# Mutating a nanobody against a DUF2007 domain

A binder that docks against a β-strand has to satisfy polar backbone groups while also fitting the greasy and charged side chains around them. That was the problem posed by this site on a DUF2007 domain-containing protein from a Chitinophagaceae bacterium. All structures and binding effects here came from computation, not from experiment.

Target: MDTHHSGETAEVAGIFNDTVEAGVAQNKLAEAGIESFVHDENVLGMNPLGGVKLKVFSKDLALAKKILQEEK

Starting nanobody (VHH): QVQLQESGGGLVMTGGSLRLSCAVSGRTFSNLHVAWFRQAPGKEREFVSGMQVLGGPTYSADSVKDRFTISRDKTKNTVYLQMNSLKPEDTAVYYCAATDWYISGGGYSEDWYQYWGQGTQVTVSS

Predicted starting complex, target first:
């Protein structure tokens, strides 16, 4: 197997209104085996223009976006 | 690599209607979240309405949600803003914006959108 993880970066797959919605999305990604990270730029209201960003490693970005955009 | 072209702006009387179009090219249309923003003279640009093009709920600012409707036509790669019951307060330059991030709600911050059109003027007269 020649898959290589060197140089992996965390990239934004989606943005959510709050950490509850981001957590639901994380669970959906986890069901597909995708590790994800929450970055909340609106901590304690100190950054009101921010949202809750959900990031994944670059190797998973395309699949993560597809899963999050899946129509139900 | 995504290009957006707004059209459909113009002068309309109070109570009238306009439909704005945002033609999208350069990237797969279905993967985008598209939103309309507007900027009135002397004011900051504000969110109007947004949608995930693939499907799901649409979102609109409270000031317009009963009067404006966002929609899309996937065969024409175009997003629309139907504006009804227009008021002088709706006078602004309207911008179409897009991102390939998934957004669970409407667009709250213009910083979330990577691609922008040039804008189309809407003027509502008495």
């Amino acid at each position: 197997m020649d898959t290589h993880h060197s140089g992996e970066t965390a990239e934004v797959a989606g943005i959510f209104n709050d950490t509850v919605e981001a957590g639901v999305a994380q669970n959906k990604l986890a069901e597909a085996g995708i590790e994800s990270f929450v970055h909340d730029e609106n901590v304690l209201g100190m950054n009101p223009l921010g949202g809750v960003k959900l990031k994944v490693f670059s190797k998973d970005l395309a699949l993560a976006k597809k899963i999050l955009q899946e129509e139900k | 690599q995504v290009q957006l072209q707004e059209s459909g702006g113009g002068l309309v009387m109070t109570g009238g209607s306009l439909r704005l179009s945002c033609a999208v090219s350069g990237r797969t249309f279905s993967n985008l979240h598209v939103a309309w923003f507007r900027q009135a003279p002397g004011k900051e640009r504000e969110f109007v309405s947004g949608m995930q093009v693939l499907g799901g709920p649409t979102y609109s600012a409270d000031s317009v949600k009963d009067r404006f409707t966002i929609s899309r036509d996937k065969t024409k790669n175009t997003v629309y803003l139907q504006m009804n019951s227009l008021k002088p307060e709706d006078t602004a330059v309207y911008y179409c914006a897009a991102t390939d991030w998934y957004i669970s709600g409407g667009g709250y911050s213009e910083d979330w959108y990577q691609y922008w059109g040039q804008g189309t003027q809407v003027t509502v007269s008495s």

Residues are numbered sequentially along each chain, not by an antibody scheme. In the starting model, the binder's CDR3 loop paired its backbone with target strand residues A13 and I15, while CDR1 N31 and CDR2 L54 reached the target's helical Q69. Each mutant was made from the best design so far, called the parent sequence.

## D100→V + I103→M

Following D100→V + I103→M, the complex showed impaired predicted binding. In the parent's CDR3, D100 formed a salt bridge with target K65, and I103 only grazed target I15. Valine cannot pair with a lysine's charge, which may explain the loss, but the mutant had no reliable pose in which to check this.

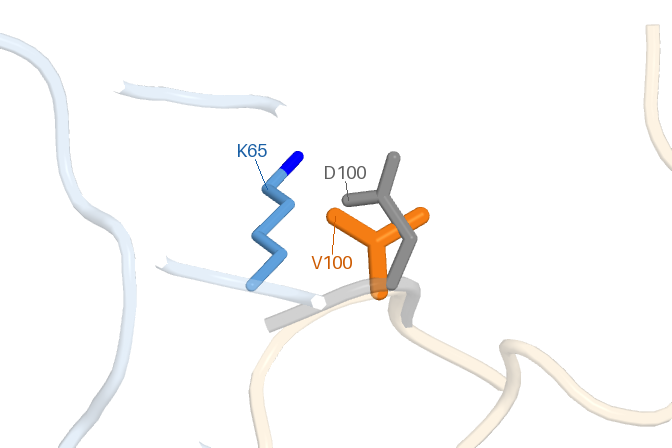
D100→V laid onto the parent's pose near target K65, with the old side chain gray, the new one orange and target residues blue. In every panel, a dashed line is a polar contact in that particular model; the text follows the consensus of the predictions, so the two can differ.

## L54→I + D100→E

According to the prediction, L54→I + D100→E bound worse than the parent sequence. L54 had rested against target Q69 and E71. Glutamate kept the negative charge that D100 offered target K65, yet the binder could not be placed with confidence. Either its extra length or isoleucine's branching near the backbone may have fitted poorly.

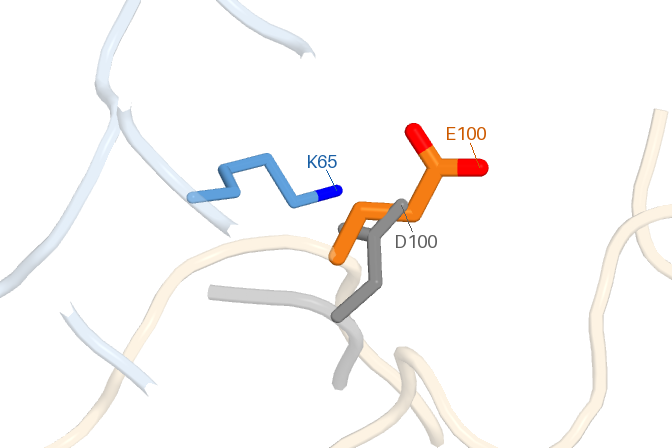
D100→E with target K65.

## Y108→R + S109→V

Once Y108→R + S109→V was in the sequence, predicted affinity was lower. Neither of these CDR3 positions had a lasting contact with the target, and the mutant's pose was uncertain, so the contacts did not explain the result.

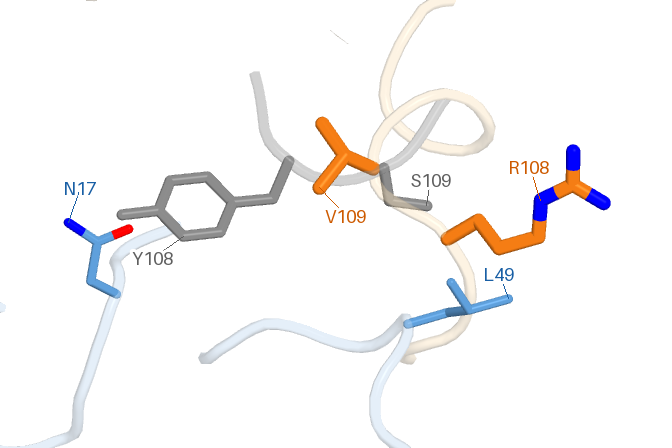
Y108→R and S109→V laid onto the parent's pose, with target N17 and L49.

## Y102→H + S104→F

Following Y102→H + S104→F, the binder was predicted to bind more weakly. Y102 had made backbone hydrogen bonds with target A13 and I15 and packed against F16, L68 and Q69. S104 had also paired with the target's I15 backbone, touched F16 and hydrogen-bonded to E21. No dependable pose emerged. Histidine offers less hydrophobic surface, and phenylalanine lacks serine's hydroxyl, so either could have unsettled this segment.

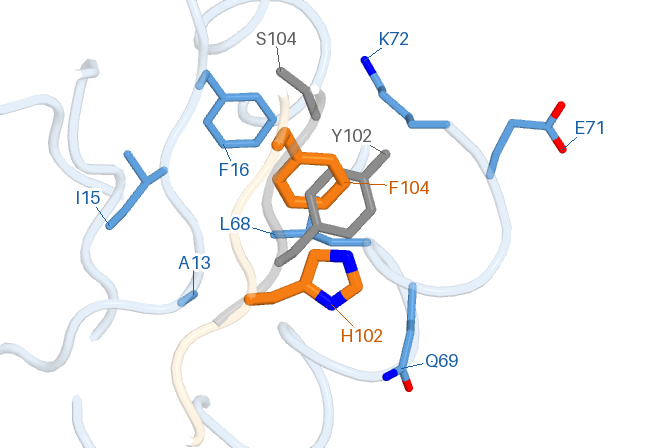
Y102→H and S104→F with target A13, I15, F16, L68 and Q69.

## D100→L + Y108→D

The D100→L + Y108→D change hurt predicted binding and left the docking unresolved. Y108 had no steady contact to lose, whereas leucine removed the charge facing target K65. Valine, glutamate and leucine at position 100 had now all appeared in weaker mutants, suggesting a preference for aspartate, although none was tested alone.

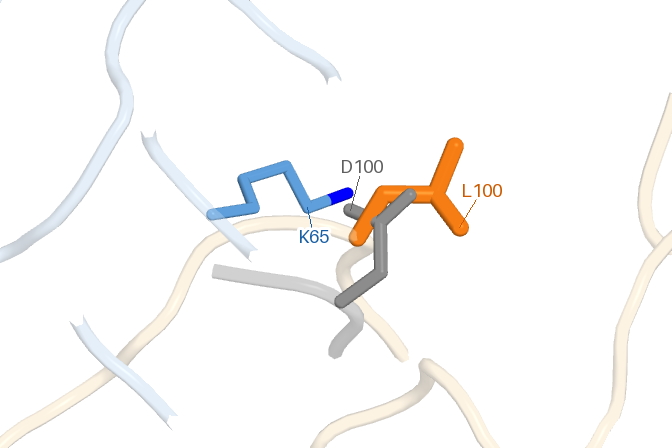
D100→L with target K65.

## W101→I + G105→F

The complex bearing W101→I + G105→F was predicted to be tighter than the parent's. Isoleucine kept tryptophan's packing against target V12 and I15 and added G14. Where G105 had only brushed target N17, phenylalanine lay against I15, F16, N17 and G51. A compact side chain on the strand and a ring covering more surface both plausibly helped, but their shares could not be separated. This mutant became the parent sequence.

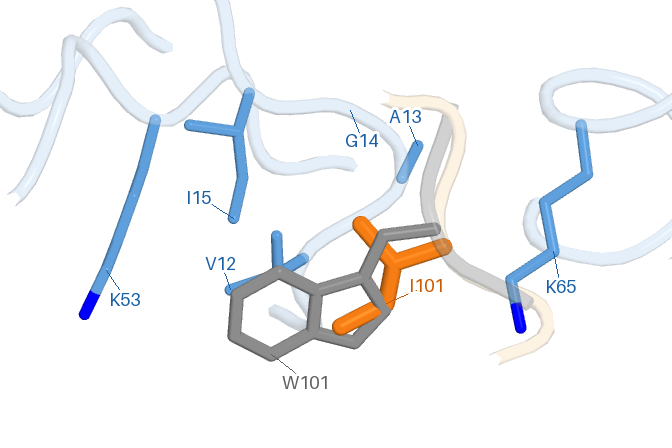
W101→I with target V12, A13, G14 and I15.

## S104→W + F105→M

Following S104→W + F105→M, the modelled complex showed impaired binding, with no trustworthy pose. Tryptophan replaced the small serine that hydrogen-bonded to target E21, and flexible methionine replaced the ring covering target I15, F16, N17 and G51. As with phenylalanine earlier, bulk at position 104 may have crowded the paired backbones. The parent was kept.

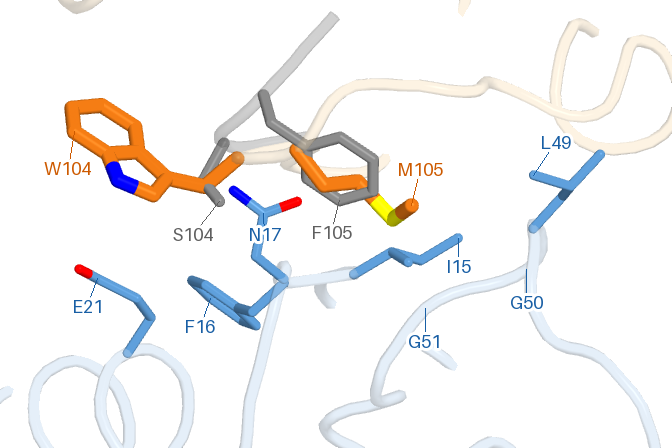
S104→W and F105→M with target I15, F16, N17, E21 and G51.

## V53→A + G107→Y + Y108→T

According to the prediction, V53→A + G107→Y + Y108→T bound far better than the parent sequence. None of the original residues had held a steady contact. Y107 now packed against target I15 and loop residue G50, while T108 skimmed L49 and the binder's A53, in CDR2, still made no lasting contact. L54 also gained packing against target Q69. Because glycine has no side chain, target G50 probably let the ring approach closely. Y107 was the likeliest contributor, though not isolated, and all three mutations were carried forward.

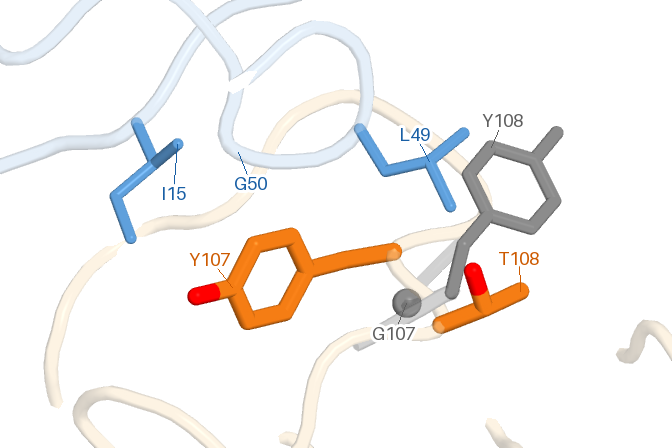
G107→Y and Y108→T with target I15, L49 and G50.

## Y107→E + S109→G

Once Y107→E + S109→G was in the sequence, predicted affinity was far lower, and the binder had no convincing placement. S109 had made only glancing contact with target L49. Glutamate put a charge where tyrosine had covered the nonpolar surface of target I15 and G50, a likely mismatch, and glycine may have loosened the loop.

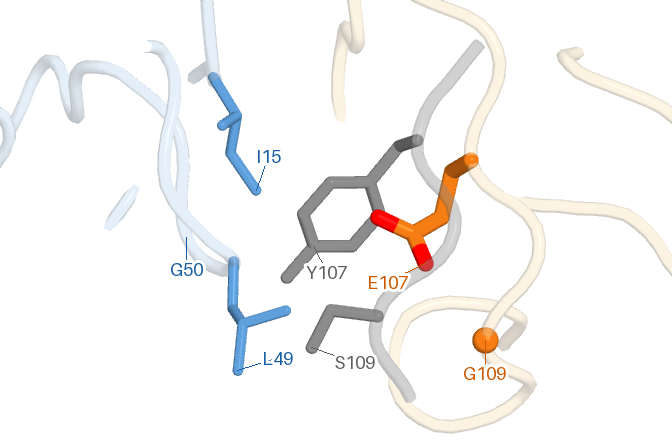
Y107→E and S109→G with target I15, L49 and G50.

## Y102→F + S109→A

Following Y102→F + S109→A, the binder was predicted to bind much more weakly. F102 kept the backbone bonds and the packing on target F16 and L68 but lost Q69, as did binder N31. I101 shifted from target G14 to A13, and S104 lost a hydrogen bond to the target's N17 backbone. There were gains too: A109 packed against target L49, and F105 and Y107 formed hydrogen bonds with N17 and L49, respectively. This mixed exchange did not readily explain so large a drop.

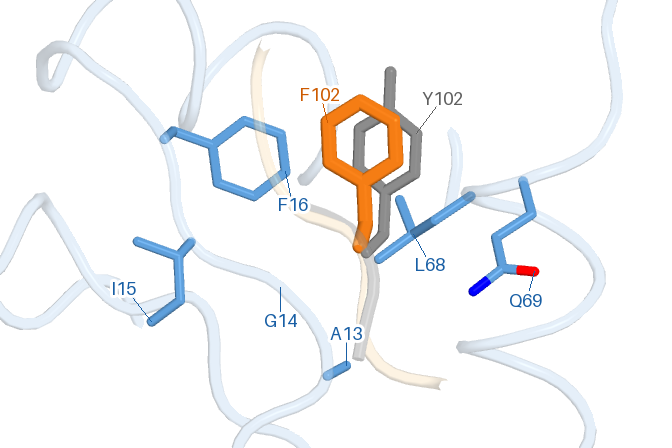
Y102→F with target A13, I15, F16, L68 and Q69.

## Y102→F + I103→L

The Y102→F + I103→L change badly hurt predicted binding. F102 retained tyrosine's contacts, including target Q69, and L103 packed against target I15 as isoleucine had. The differences lay elsewhere: N31 lost its packing and backbone hydrogen bond with target Q69, and I101 left target V12, although binder A53 reached Q69. Small changes in CDR3 may have shifted how the whole binder sat.

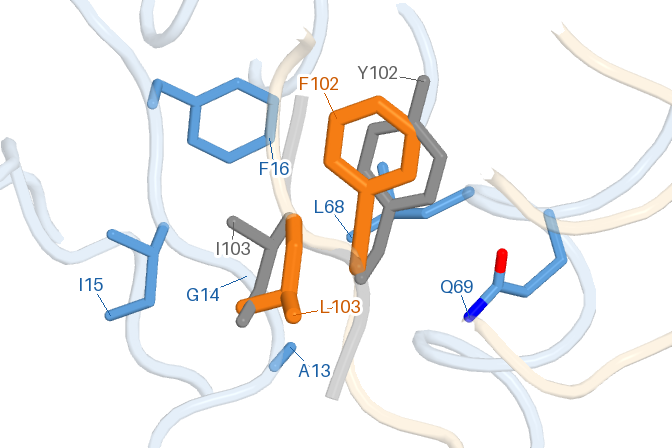
Y102→F and I103→L with target A13, I15, F16, L68 and Q69.

## I103→Y + Y107→H

The complex bearing I103→Y + Y107→H was predicted to be far looser than the parent's, and its geometry was uncertain. Both original residues had packed against target I15, with Y107 also covering G50. A bulkier residue at 103 and a smaller, more polar ring at 107 may have spoiled their shared fit.

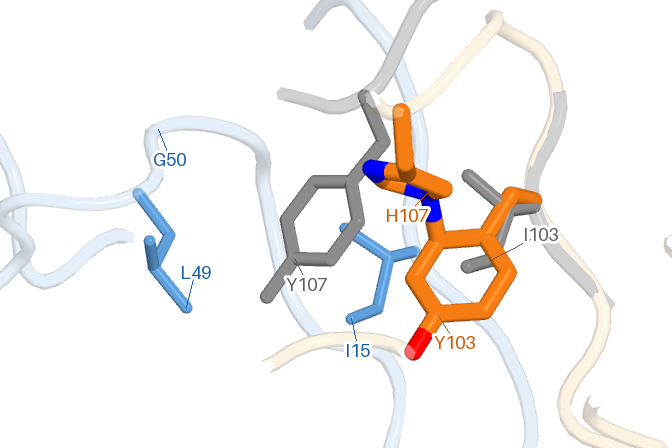
I103→Y and Y107→H with target I15, L49 and G50.

## I103→R + F105→R + Y107→F

Following I103→R + F105→R + Y107→F, the complex showed severely impaired predicted binding. All three parent residues had packed around target I15. Arginines there would bring charge onto a hydrophobic surface, a plausible reason that no credible pose was found. Whether position 107 could spare its hydroxyl remained unknown.

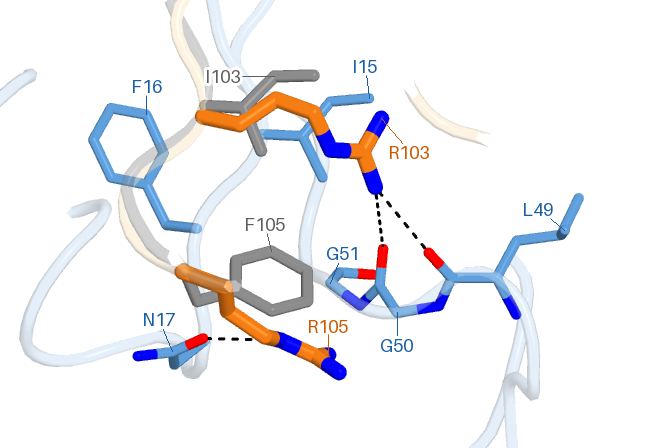
I103→R and F105→R with target I15, F16, N17 and G51.

## Q52→L + W112→D

According to the prediction, Q52→L + W112→D bound better than the parent sequence. CDR2 position 52 had no steady target contact before or after. In CDR3, W112 had packed against target V12 and I15. Aspartate gave up V12, stayed against I15 and formed a salt bridge with the target's strand residue K53. That charge pairing probably outweighed the lost packing, though an indirect effect of L52 was possible. Both mutations entered the parent sequence.

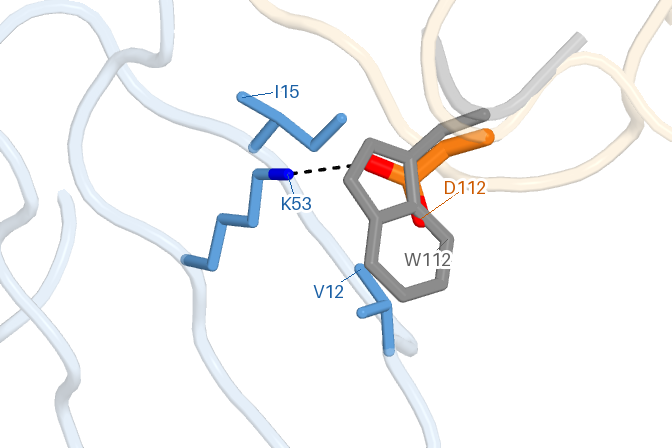
W112→D with target V12, I15 and K53.

## Y102→F + I103→L, with L52 and D112 present

Once Y102→F + I103→L was in the updated sequence, predicted affinity was lower. Both residues preserved their predecessors' contacts with the target strand, and F102 still reached F16, L68 and Q69. Binder N31 again lost its packing against target Q69. The pair was thus disfavored in both backgrounds, with little in its own contacts to show why.

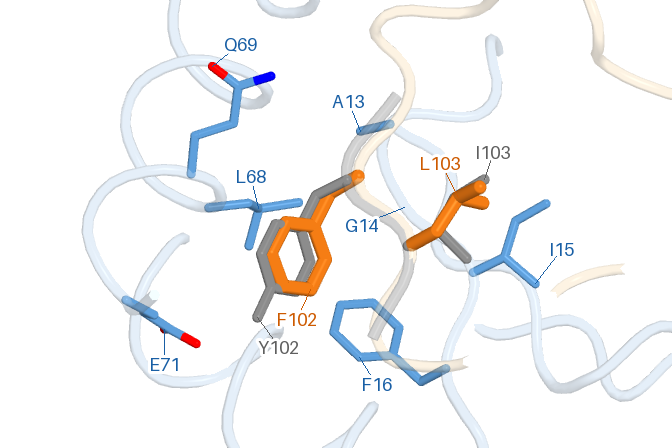
Y102→F and I103→L with target A13, I15, F16, L68 and Q69.

## I103→L + D111→E

Following I103→L + D111→E, the binder was predicted to bind far more weakly. L103 remained against target I15. D111 had only just reached target K53, and the longer glutamate formed a salt bridge with it but also approached the like charge of target E41. N31's packing and D100's backbone hydrogen bond with target Q69 disappeared. Repulsion and these losses may have outweighed the new bridge.

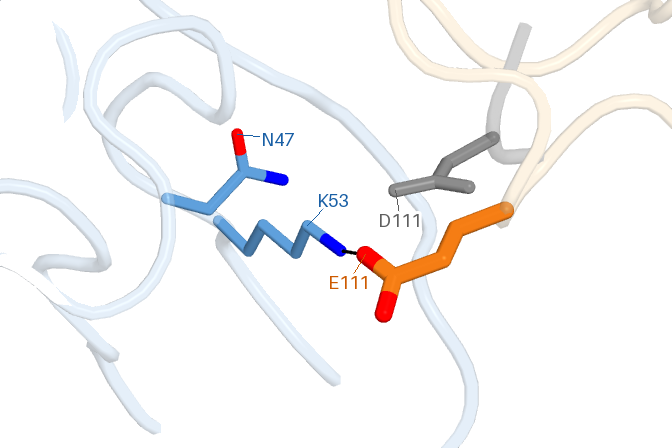
D111→E with target N47 and K53.

## I101→L + Y102→F

The I101→L + Y102→F change sharply hurt predicted binding. Leucine touched target V12 and A13 but abandoned G14 and I15. F102 kept its packing and its pairing with target I15 but lost the backbone bond to A13. S109 gained contact with target L49, while N31 lost its packing on Q69. Isoleucine's β-branched shape, which favors strands, may have held this segment in place better.

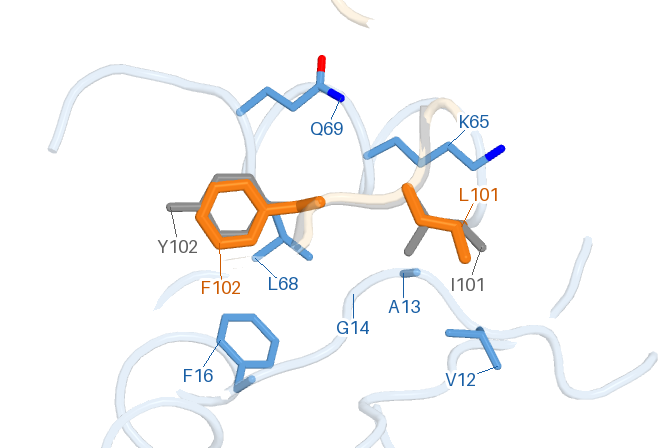
I101→L and Y102→F with target V12, A13, G14, F16, L68 and Q69.

## Y107→K + D111→Y

The complex bearing Y107→K + D111→Y was predicted to be much looser than the parent's. Lysine merely skimmed target I15, G50 and their neighbors, where tyrosine had packed firmly. Y111 grazed target L49 instead of K53. I101 lost target G14, and both N31 and Y102 lost their packing on Q69. As with glutamate earlier, a flexible, charged chain seemed a poor substitute for the ring at 107.

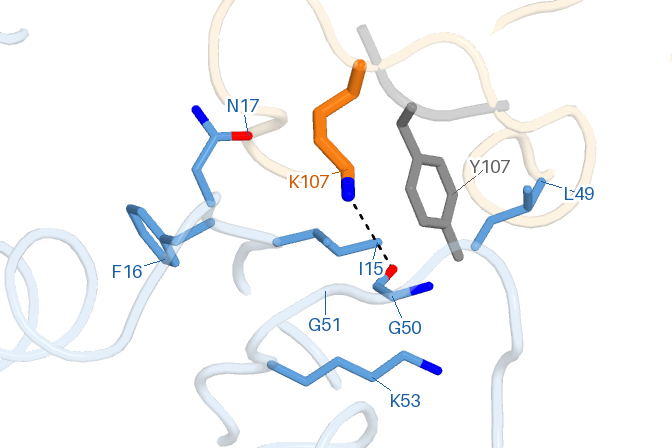
Y107→K with target I15, F16, N17, L49, G50 and G51.

## I101→W + Y102→L

Following I101→W + Y102→L, the complex showed greatly impaired predicted binding and no well-defined pose. Restoring tryptophan displaced the compact residue on target V12, G14 and I15, while leucine removed the ring against F16, L68 and Q69. The starting design had docked with W101, so losing Y102 was the more suspect change, though this was not isolated.

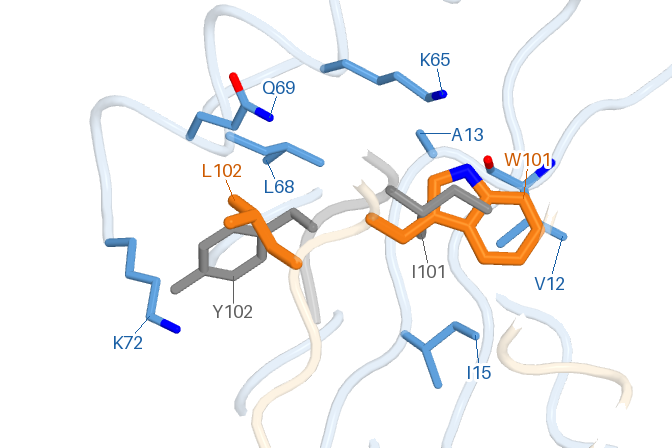
I101→W and Y102→L with target V12, A13, I15, L68 and Q69.

## What this target wants from a binder

The best design carried Q52→L + V53→A + W101→I + G105→F + G107→Y + Y108→T + W112→D. It had a confidently modelled interface and was predicted to bind far better than the starting nanobody.

Final sequence: QVQLQESGGGLVMTGGSLRLSCAVSGRTFSNLHVAWFRQAPGKEREFVSGMLALGGPTYSADSVKDRFTISRDKTKNTVYLQMNSLKPEDTAVYYCAATDIYISFGYTSEDDYQYWGQGTQVTVSS

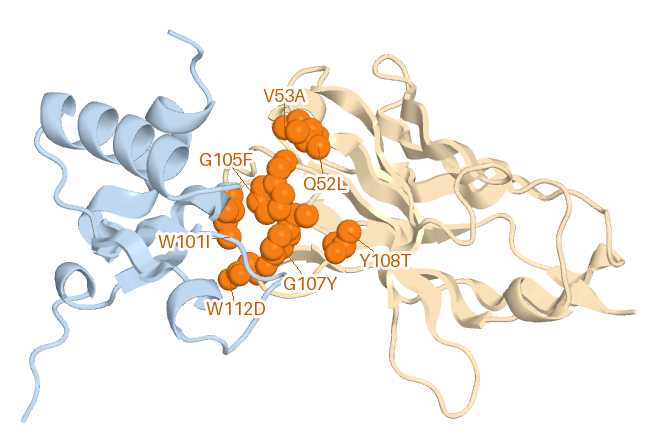
The final complex, with the target pale blue, the binder pale orange and side chains that differ from the start as orange spheres.

Mutations always came in groups, so preferences at single positions remain inferences. The predictions favored a CDR3 that paired with the target's A13 and I15 backbone through Y102 and S104. Position 102 did best as tyrosine, against target F16, L68 and Q69, and position 104 as a small hydrogen-bonding residue facing E21. Around target I15, they favored isoleucines at 101 and 103 and aromatic rings at 105 and 107.

Aspartates at 100 and 112 suited target K65 and K53, respectively. N31 and L54 rested on target Q69, and N31 lost that packing in every weaker mutant whose contacts could be read.

The predictions argued against charges at 103, 105 or 107, bulk at 104, and a longer acid at 111 near target E41. Even the conservative Y102→F and I103→L appeared only in mutants with weaker predicted binding.